Mutating a minibinder against a ParB/Sulfiredoxin domain-containing protein

Target, a ParB/Sulfiredoxin domain-containing protein from Pseudomonadota (possibly a single domain of it): MATPKKGQGIAFKIPGLDEAAAPAAESPAEPRAGQPRTGVGMLSRLIQGAQADTEAVSRLNAEIDRLKLQVGEQLVDPRQIVLTRWADRHPDSFASAAFLELKQEIESAGGNVQPVKLRPLRGALADQADGPRFELVYGSRRTRACLELGLPVRAVVDEHIDDQALYVQMQRENRGRANLSAWEQGVSYHKALSEGLFPSARRLAEQIGLDHSNVAKALRVAELPHEVVGAFRSPVDIQFRWAVALDKAWQQHPDAVLSAARQLAGRQVRPAAAEVFRALTEAATTRPARKVAPASQTLALAGGRKAVIRAGKAGAVSIDLPRGSVPAGRWADFETALQTLLDSLQDGR

Starting binder, the first reference: MSLLDERLSKFPEDVREFVYEYDELEDKRQRENAKLYKKFLKASKGDYGDKKVEEKNEKLWEEVAKKYEKKGNKIVKKYLKKIKKRLKKQ

In silico complex, binder last:
Amino acid sequence: MATPKKGQGIAFKIPGLDEAAAPAAESPAEPRAGQPRTGVGMLSRLIQGAQADTEAVSRLNAEIDRLKLQVGEQLVDPRQIVLTRWADRHPDSFASAAFLELKQEIESAGGNVQPVKLRPLRGALADQADGPRFELVYGSRRTRACLELGLPVRAVVDEHIDDQALYVQMQRENRGRANLSAWEQGVSYHKALSEGLFPSARRLAEQIGLDHSNVAKALRVAELPHEVVGAFRSPVDIQFRWAVALDKAWQQHPDAVLSAARQLAGRQVRPAAAEVFRALTEAATTRPARKVAPASQTLALAGGRKAVIRAGKAGAVSIDLPRGSVPAGRWADFETALQTLLDSLQDGR
Amino acid sequence: MSLLDERLSKFPEDVREFVYEYDELEDKRQRENAKLYKKFLKASKGDYGDKKVEEKNEKLWEEVAKKYEKKGNKIVKKYLKKIKKRLKKQ
């Protein structure tokens, strides 16, 4: 019956070295908390954690204090801020009624009251001469509102934060605010995993405070073949609850699912997403006997005669020719011409 | 110029070299972790819930973390010696 210590074991890496009691981890699953993953972060740790241990560290600390390495809240030109490459917020969130209300609040106040969080931009983008200088950790709507209003953004710049911590803070800050589709979430999760931010979907889910099953489902949706996704009007229409069934259908019967997907994508008016889902999964499990009239086409022949061409099951073709279409003495010629025609349609495969 | 380059321009060269070398080491760690994920994805065959495969990849991830922690500590030790020597001359 001890009450749990407050849940302010804010995730792994918070600015400054932090040994606050975190909820007990099941086991040593991650690198030790507090090991900096940036050079500036390690330098700051040396200043804070060991400054009394040796004369050299104390002198280094004094030198750095004199040079004022650390930077707190500041006003930043929003044109200098770029979204992180792992961002999952759809651009339409900047046209919503909620966004417009936020924008009006910021205009009334003369700026954003709650600061956004930034870090210095790294990598190839940072090398561009007149390019942006900051990467957004969280606060995309406040940043966009300030940009549209021509106001500076009040920001906290975290020079210690690494890619994993950025991703976790972004995800926790954004949780529950938008109805992101399974596909949008899965693309974000897949990119974070692919770039080595987490060892597994389970650890990613644990770090961002989501259920592992939902993260796994979103990932399965994002990894569906583009033909399967293209059967839907939009990938955002694919629901979480379909993820396992779609993936299973694809894995077990790829040719059948692919054929059904191509038929759906070729239609001018696509069915609703639920119908697309059913068609794809039914193609994999059973093929109910469909009473579909064979596609047929009539060819007009000389003398008012007609031939009928029918597409049958499995791509078979039948041709009904009127009486006398092949005179008795011309069957060999007919066979040769037909073979030549059919071979030409295959173009020498 | 990056913001980091501008911020560090005010510091002695040994401090700047430390920051850049440590950043490069951590970039290498992340690239190695990305390679581990690619192996995990192939081994899982798209089954993101396979506990045995996830646990194996997490062990490899921890081995990479220990390797780079040792390398990071060497970089720290190297540059503390350099900084100590410079500060003694001042």

Every structure here, and every verdict on whether binding rises, falls or holds, comes from computation rather than measurement.

Step 1. R7Y with Y37L ranks far worse than the reference. In the starting binder, Arg7 of the first helix forms a salt bridge with target Glu159, and Tyr37 of the second lies against target Leu193 and Ser194. The mutations remove a charge and an aromatic ring, but the mutant cannot be placed reliably on the target, so the damage cannot be traced to either.

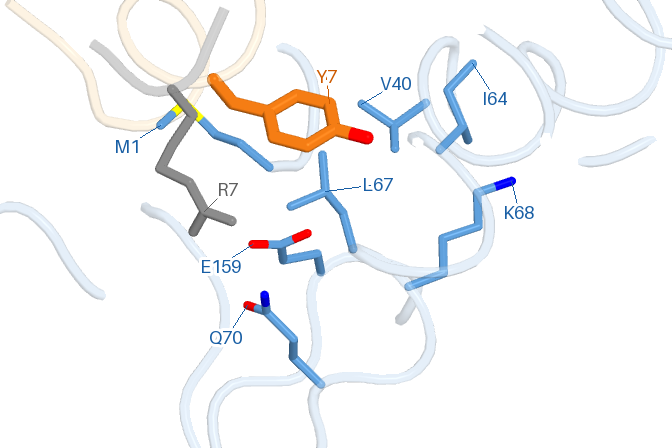
R7Y near target Ile64, Leu67 and Glu159, with the old side chain gray, the new one orange and target residues blue. Here and below, any dashes link polar atoms that lie close in one sampled model; the text follows the consensus of the predictions, so the two can differ.

Step 2. Computed binding drops steeply with F18W and Q30D. Binder Phe18 normally sits against the hydrophobic target residues Met42, Leu43 and Leu46, while binder Gln30 hydrogen-bonds to target Asp163 and the Glu195 backbone. No trustworthy complex emerges for the mutant. Tryptophan may be too bulky, or aspartate may be repelled by its acidic neighbors.

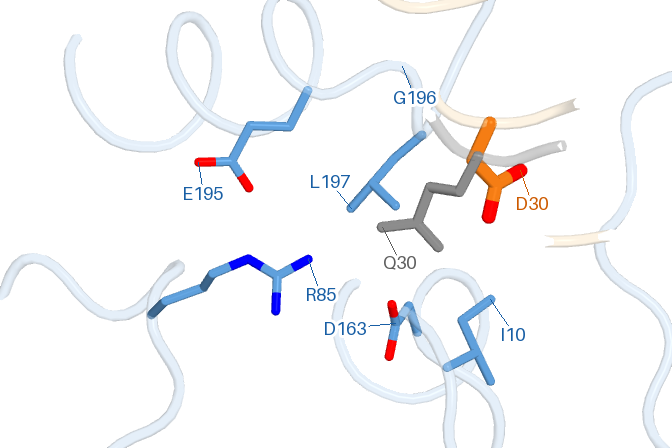
Q30D with target Arg85, Asp163, Glu195 and Leu197.

Step 3. E55K and N57W, both in the third helix, leave predicted binding about level. Binder Glu55 only grazes target Arg202, and binder Asn57 hydrogen-bonds to the backbone of target Pro199. Neither replacement keeps a lasting contact, which suggests that these interactions contribute little. The reference is unchanged.

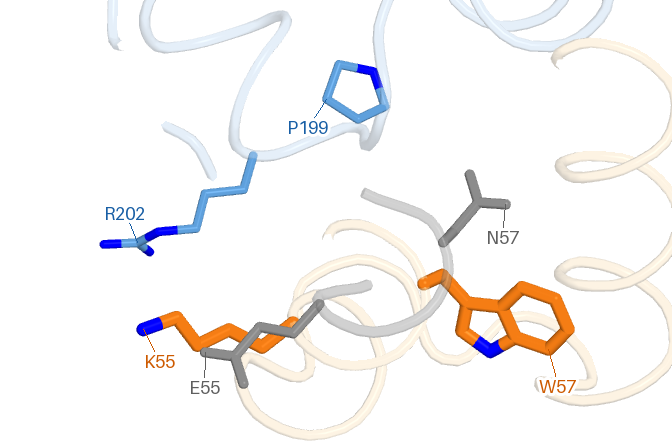
E55K and N57W with target Pro199 and Arg202.

Step 4. The pair E69Y and L80K is predicted to improve binding. In the binder's third helix, Glu69 hardly reaches target Gln35, whereas the broad ring of Tyr69 rests against target Glu30, Pro31 and Gln35. Binder Leu80 has only glancing contacts, but Lys80 lays its long chain against target Leu46 and hydrogen-bonds to the Gln48 backbone. Either could help, and the binder also repositions. Both mutations are carried into the new reference.

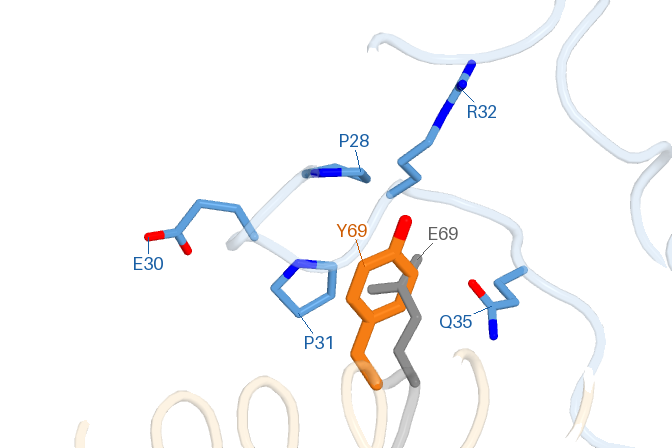
E69Y beside target Glu30, Pro31 and Gln35.

Step 5. With K10F and D47E, computed binding goes down. Binder position 10, in the first helix, trades contact with target Glu63 for hydrophobic contact with Leu67. In a binder loop, Asp47 forms a salt bridge with target Arg220 that Glu47 fails to keep. The charge is the same, so side-chain length may matter here, though K10F could also be responsible.

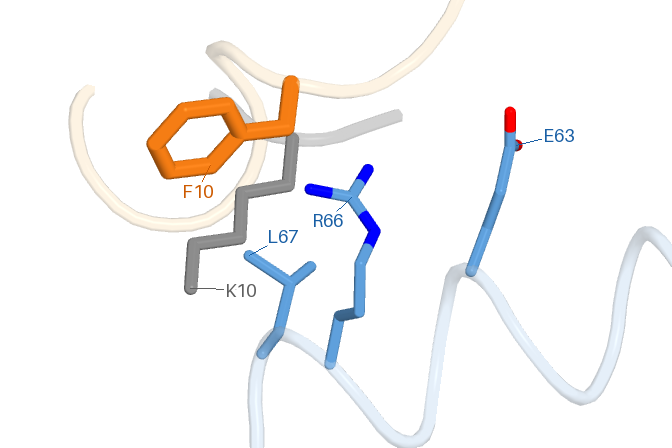
K10F near target Glu63, Arg66 and Leu67.

Step 6. Q30L together with G46A ranks worse. Leucine cannot make the side-chain hydrogen bonds of binder Gln30, and it gives up target Asp163 and Leu197, touching only Glu195. In the binder's loop, Ala46 merely brushes target Arg220 and Glu223, probably too little to compensate as the binder shifts.

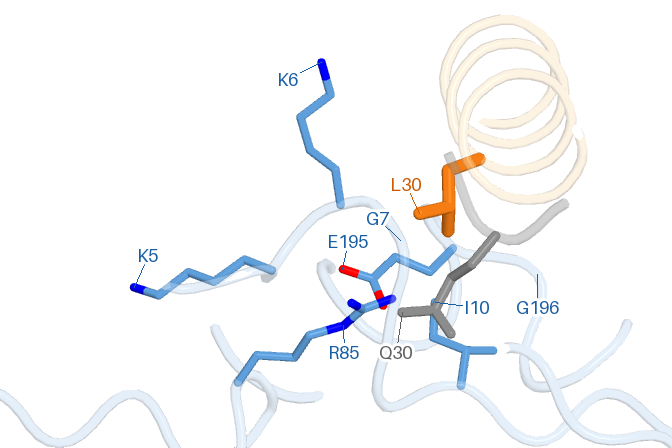
Q30L with target Arg85, Glu195 and Gly196.

Step 7. The design carrying F18M and V76F is predicted to bind worse. Binder Phe18 contacts target Met42 and Leu46 in the reference, while the flexible Met18 meets Leu43 instead. From the binder's third helix, Phe76 presses against Met42 and Leu46, which Val76 only skims. The patch stays covered, but the binder moves and loses contacts at positions 7 and 11, a possible source of the decline.

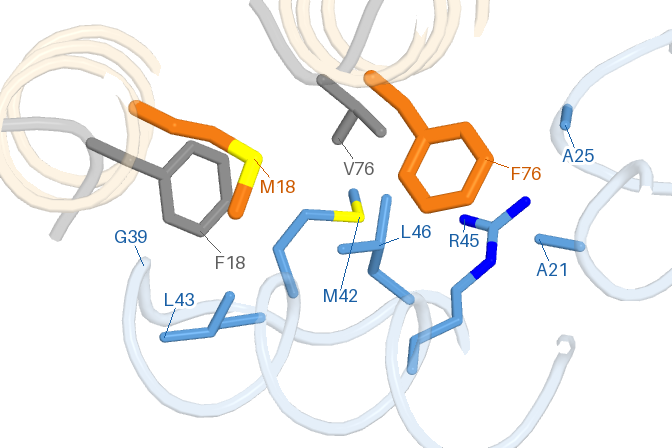
F18M and V76F around target Met42, Leu43 and Leu46.

Step 8. Introducing L3K and V15E is predicted to impair binding. Binder Leu3 nestles against target Pro120 and Phe134, but Lys3 leaves them for Pro132, Arg133 and backbone hydrogen bonds with Ala126 and Gln128. In the binder's second helix, Val15 touches target Leu46, while Glu15 lies against Leu43 and Ile47. Both mutations put charge where the partners were nonpolar, which probably costs more than the new bonds repay.

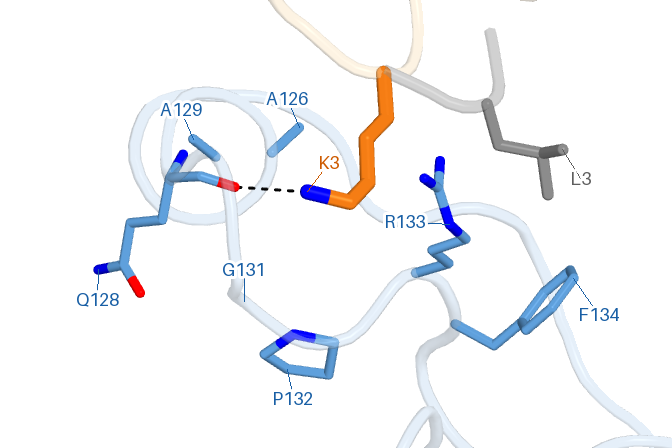
L3K among target Ala126, Gln128, Pro132, Arg133 and Phe134.

Step 9. S2L plus Y22Q ranks about the same, so the reference stays. Binder Leu2 loses the contact of Ser2 with target Ala126. Binder Tyr22 hydrogen-bonds to target Gln35 and the Pro36 backbone and covers Arg37 through Gly39 as well as Met42, whereas Gln22 makes only faint contacts. The binder settles differently and gains contacts elsewhere, but these do not clearly explain why so large a loss is tolerated.

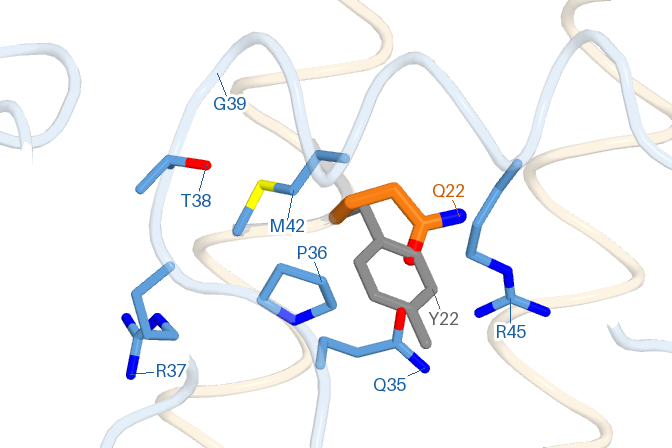
Y22Q with target Gln35, Pro36, Arg37, Thr38, Gly39 and Met42.

Step 10. Predicted binding falls when F11M is combined with W61Y. Binder Phe11, in a loop, spans target Leu60, Glu63, Ile64 and Leu67, of which Met11 keeps only Glu63. Binder Trp61, in the third helix, covers the target loop from Gly196 to Pro199, while Tyr61 reaches only Pro199. Both sites lose nonpolar coverage, so either may need its large ring.

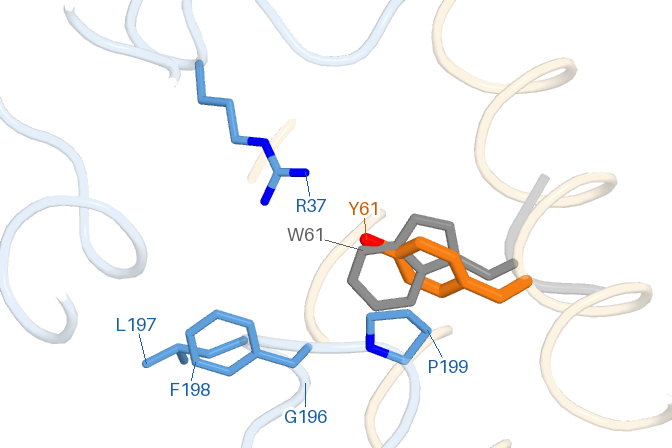
W61Y beside the target loop from Gly196 to Pro199.

Step 11. The mutant with E26N and Y37D ranks far worse. In the reference, binder Glu26 lies against target Arg37, and binder Tyr37 against target Leu193 and Ser194. The mutant has no dependable modelled placement. As in step 1, a severe drop accompanies the loss of Tyr37, suggesting that its ring matters, although it is never mutated alone.

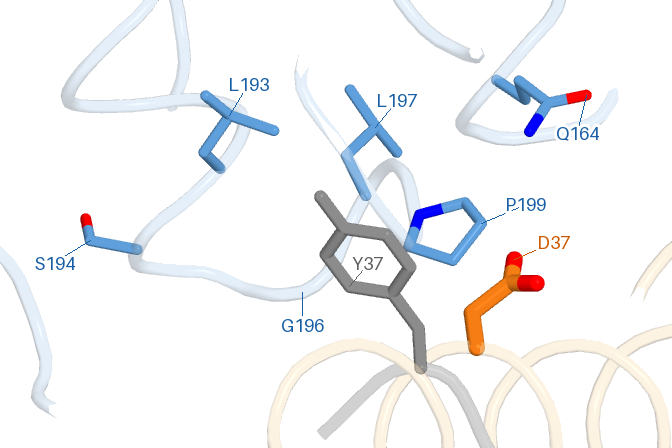
Y37D near target Leu193, Ser194 and Leu197.

Step 12. Y48F and N73D produce no appreciable change in computed binding. In the binder's loop, Phe48 retains the contacts of Tyr48 with target Ala216, Leu219 and Glu223 and adds Arg220, so the hydroxyl appears dispensable. In the binder's third helix, Asp73 forms a salt bridge with target Arg32, where Asn73 has only marginal contacts. That brings no net gain, and neither mutation is kept.

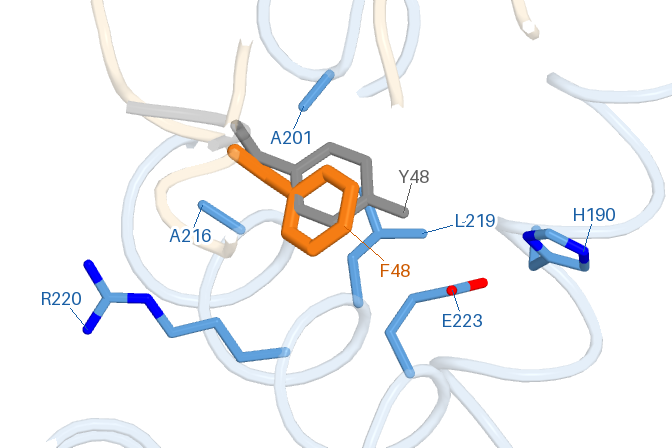
Y48F with target Ala216, Leu219, Arg220 and Glu223.

Step 13. Computed binding holds roughly steady with Q30Y and E58N. Binder Tyr30 stays against target Asp163 and Leu197 and replaces the hydrogen bonds of Gln30 with one to the target's Gln164 backbone. This may be why it fares better than aspartate or leucine, although the accompanying mutations differ. Binder Asn58 gives up the salt bridge of Glu58 with target Arg202 and its hydrogen bond to Ser200, without evident net cost. The reference stands.

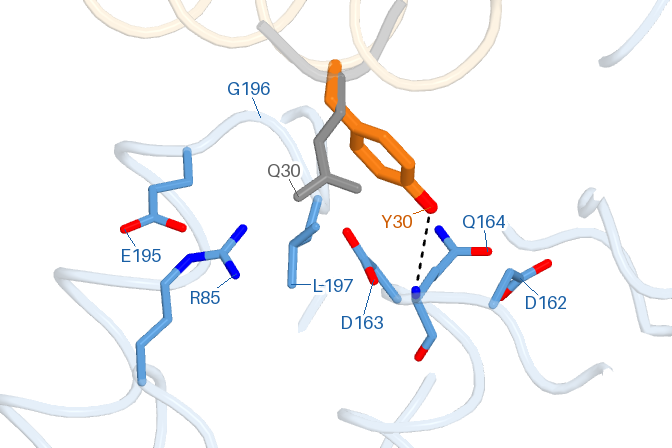
Q30Y among target Asp163, Gln164, Glu195 and Leu197.

Step 14. L8T paired with Y48R is predicted to bind worse. Binder Leu8 has just a fleeting contact with target Leu67, and Thr8 has no persistent one. Binder Arg48 gains a salt bridge with target Glu223 but abandons the contacts of Tyr48 with Ala216 and Leu219. Since phenylalanine is tolerated here, the site seems to prefer an aromatic ring to a complementary charge.

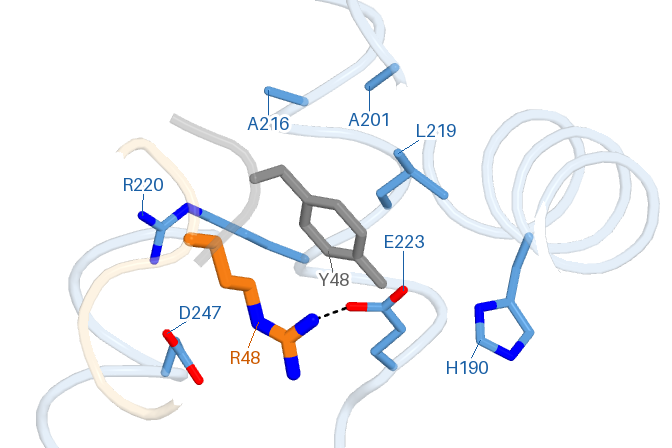
Y48R with target Ala216, Leu219, Arg220 and Glu223.

Step 15. After L3F and E6Q in the first helix, computed binding goes down. Binder Phe3 keeps the contacts of Leu3 with target Pro120 and Phe134 and adds Arg133 and a backbone hydrogen bond with Ala126. Neutral Gln6, however, loses the salt bridge between binder Glu6 and target Arg133. That loss is a plausible cause, though the larger ring may also disturb the fit.

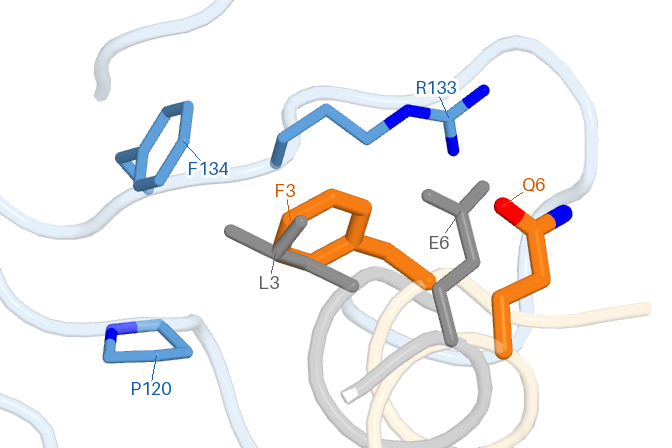
L3F and E6Q beside target Pro120, Arg133 and Phe134.

Step 16. R7I with N57D ranks better. Binder Ile7 gives up the salt bridge of Arg7 with target Glu159 but keeps contact with Leu67, a natural partner for a hydrophobic side chain. Binder Asp57 loses the hydrogen bond of Asn57 to the target's Pro199 backbone and stays only loosely near Pro199 and Ser200. The binder readjusts, and its Glu26 gains a salt bridge with target Arg37. The benefit may therefore be indirect, and neither mutation can be credited alone. Both enter the reference.

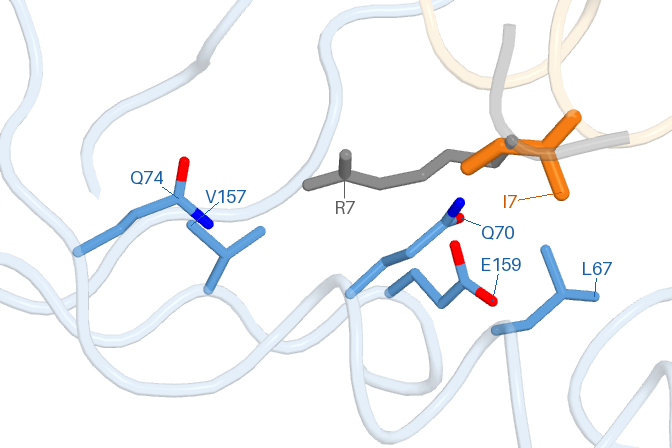
R7I near target Leu67, Gln70 and Glu159.

The best design overall carries R7I, N57D, E69Y and L80K. It ranks far better than the start, and its interface is predicted with confidence.

Final binder: MSLLDEILSKFPEDVREFVYEYDELEDKRQRENAKLYKKFLKASKGDYGDKKVEEKDEKLWEEVAKKYYKKGNKIVKKYKKKIKKRLKKQ

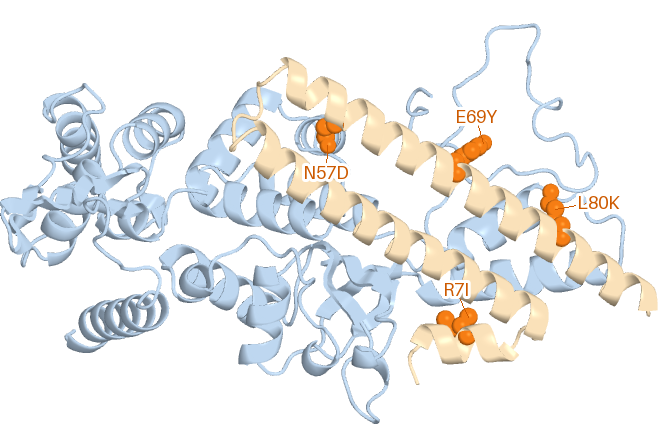
The final complex, with the target pale blue, the binder pale orange and the side chains that differ from the start as orange spheres.

The predictions favor a binder that covers several separate nonpolar patches on this target, though paired mutations make each preference an inference. They favor leucine at binder position 3 against target Pro120 and Phe134, isoleucine at 7 against Leu67, and phenylalanine at 11 against Leu60 and Ile64. Binder Val15 and Phe18 suit the target's Met42, Leu43 and Leu46 patch. Aromatic rings are preferred at binder position 37 beside target Leu193, at 48 beside Ala216 and Leu219, and at 61, as tryptophan, beside Pro199. Binder Tyr69 near target Gln35 is favored together with Lys80, although that lysine has no steady contact in the final model.

Among polar contacts, the predictions favor acidic binder residues facing target arginines: Glu6 with Arg133, Glu26 with Arg37 and Asp47 with Arg220. Binder position 30 seems to need a long hydrogen-bonding side chain, such as glutamine or tyrosine, near target Asp163. The changes to avoid are placing charge on the nonpolar patches, removing the rings at binder positions 11, 18, 37 and 48, and trading hydrophobic coverage for a salt bridge.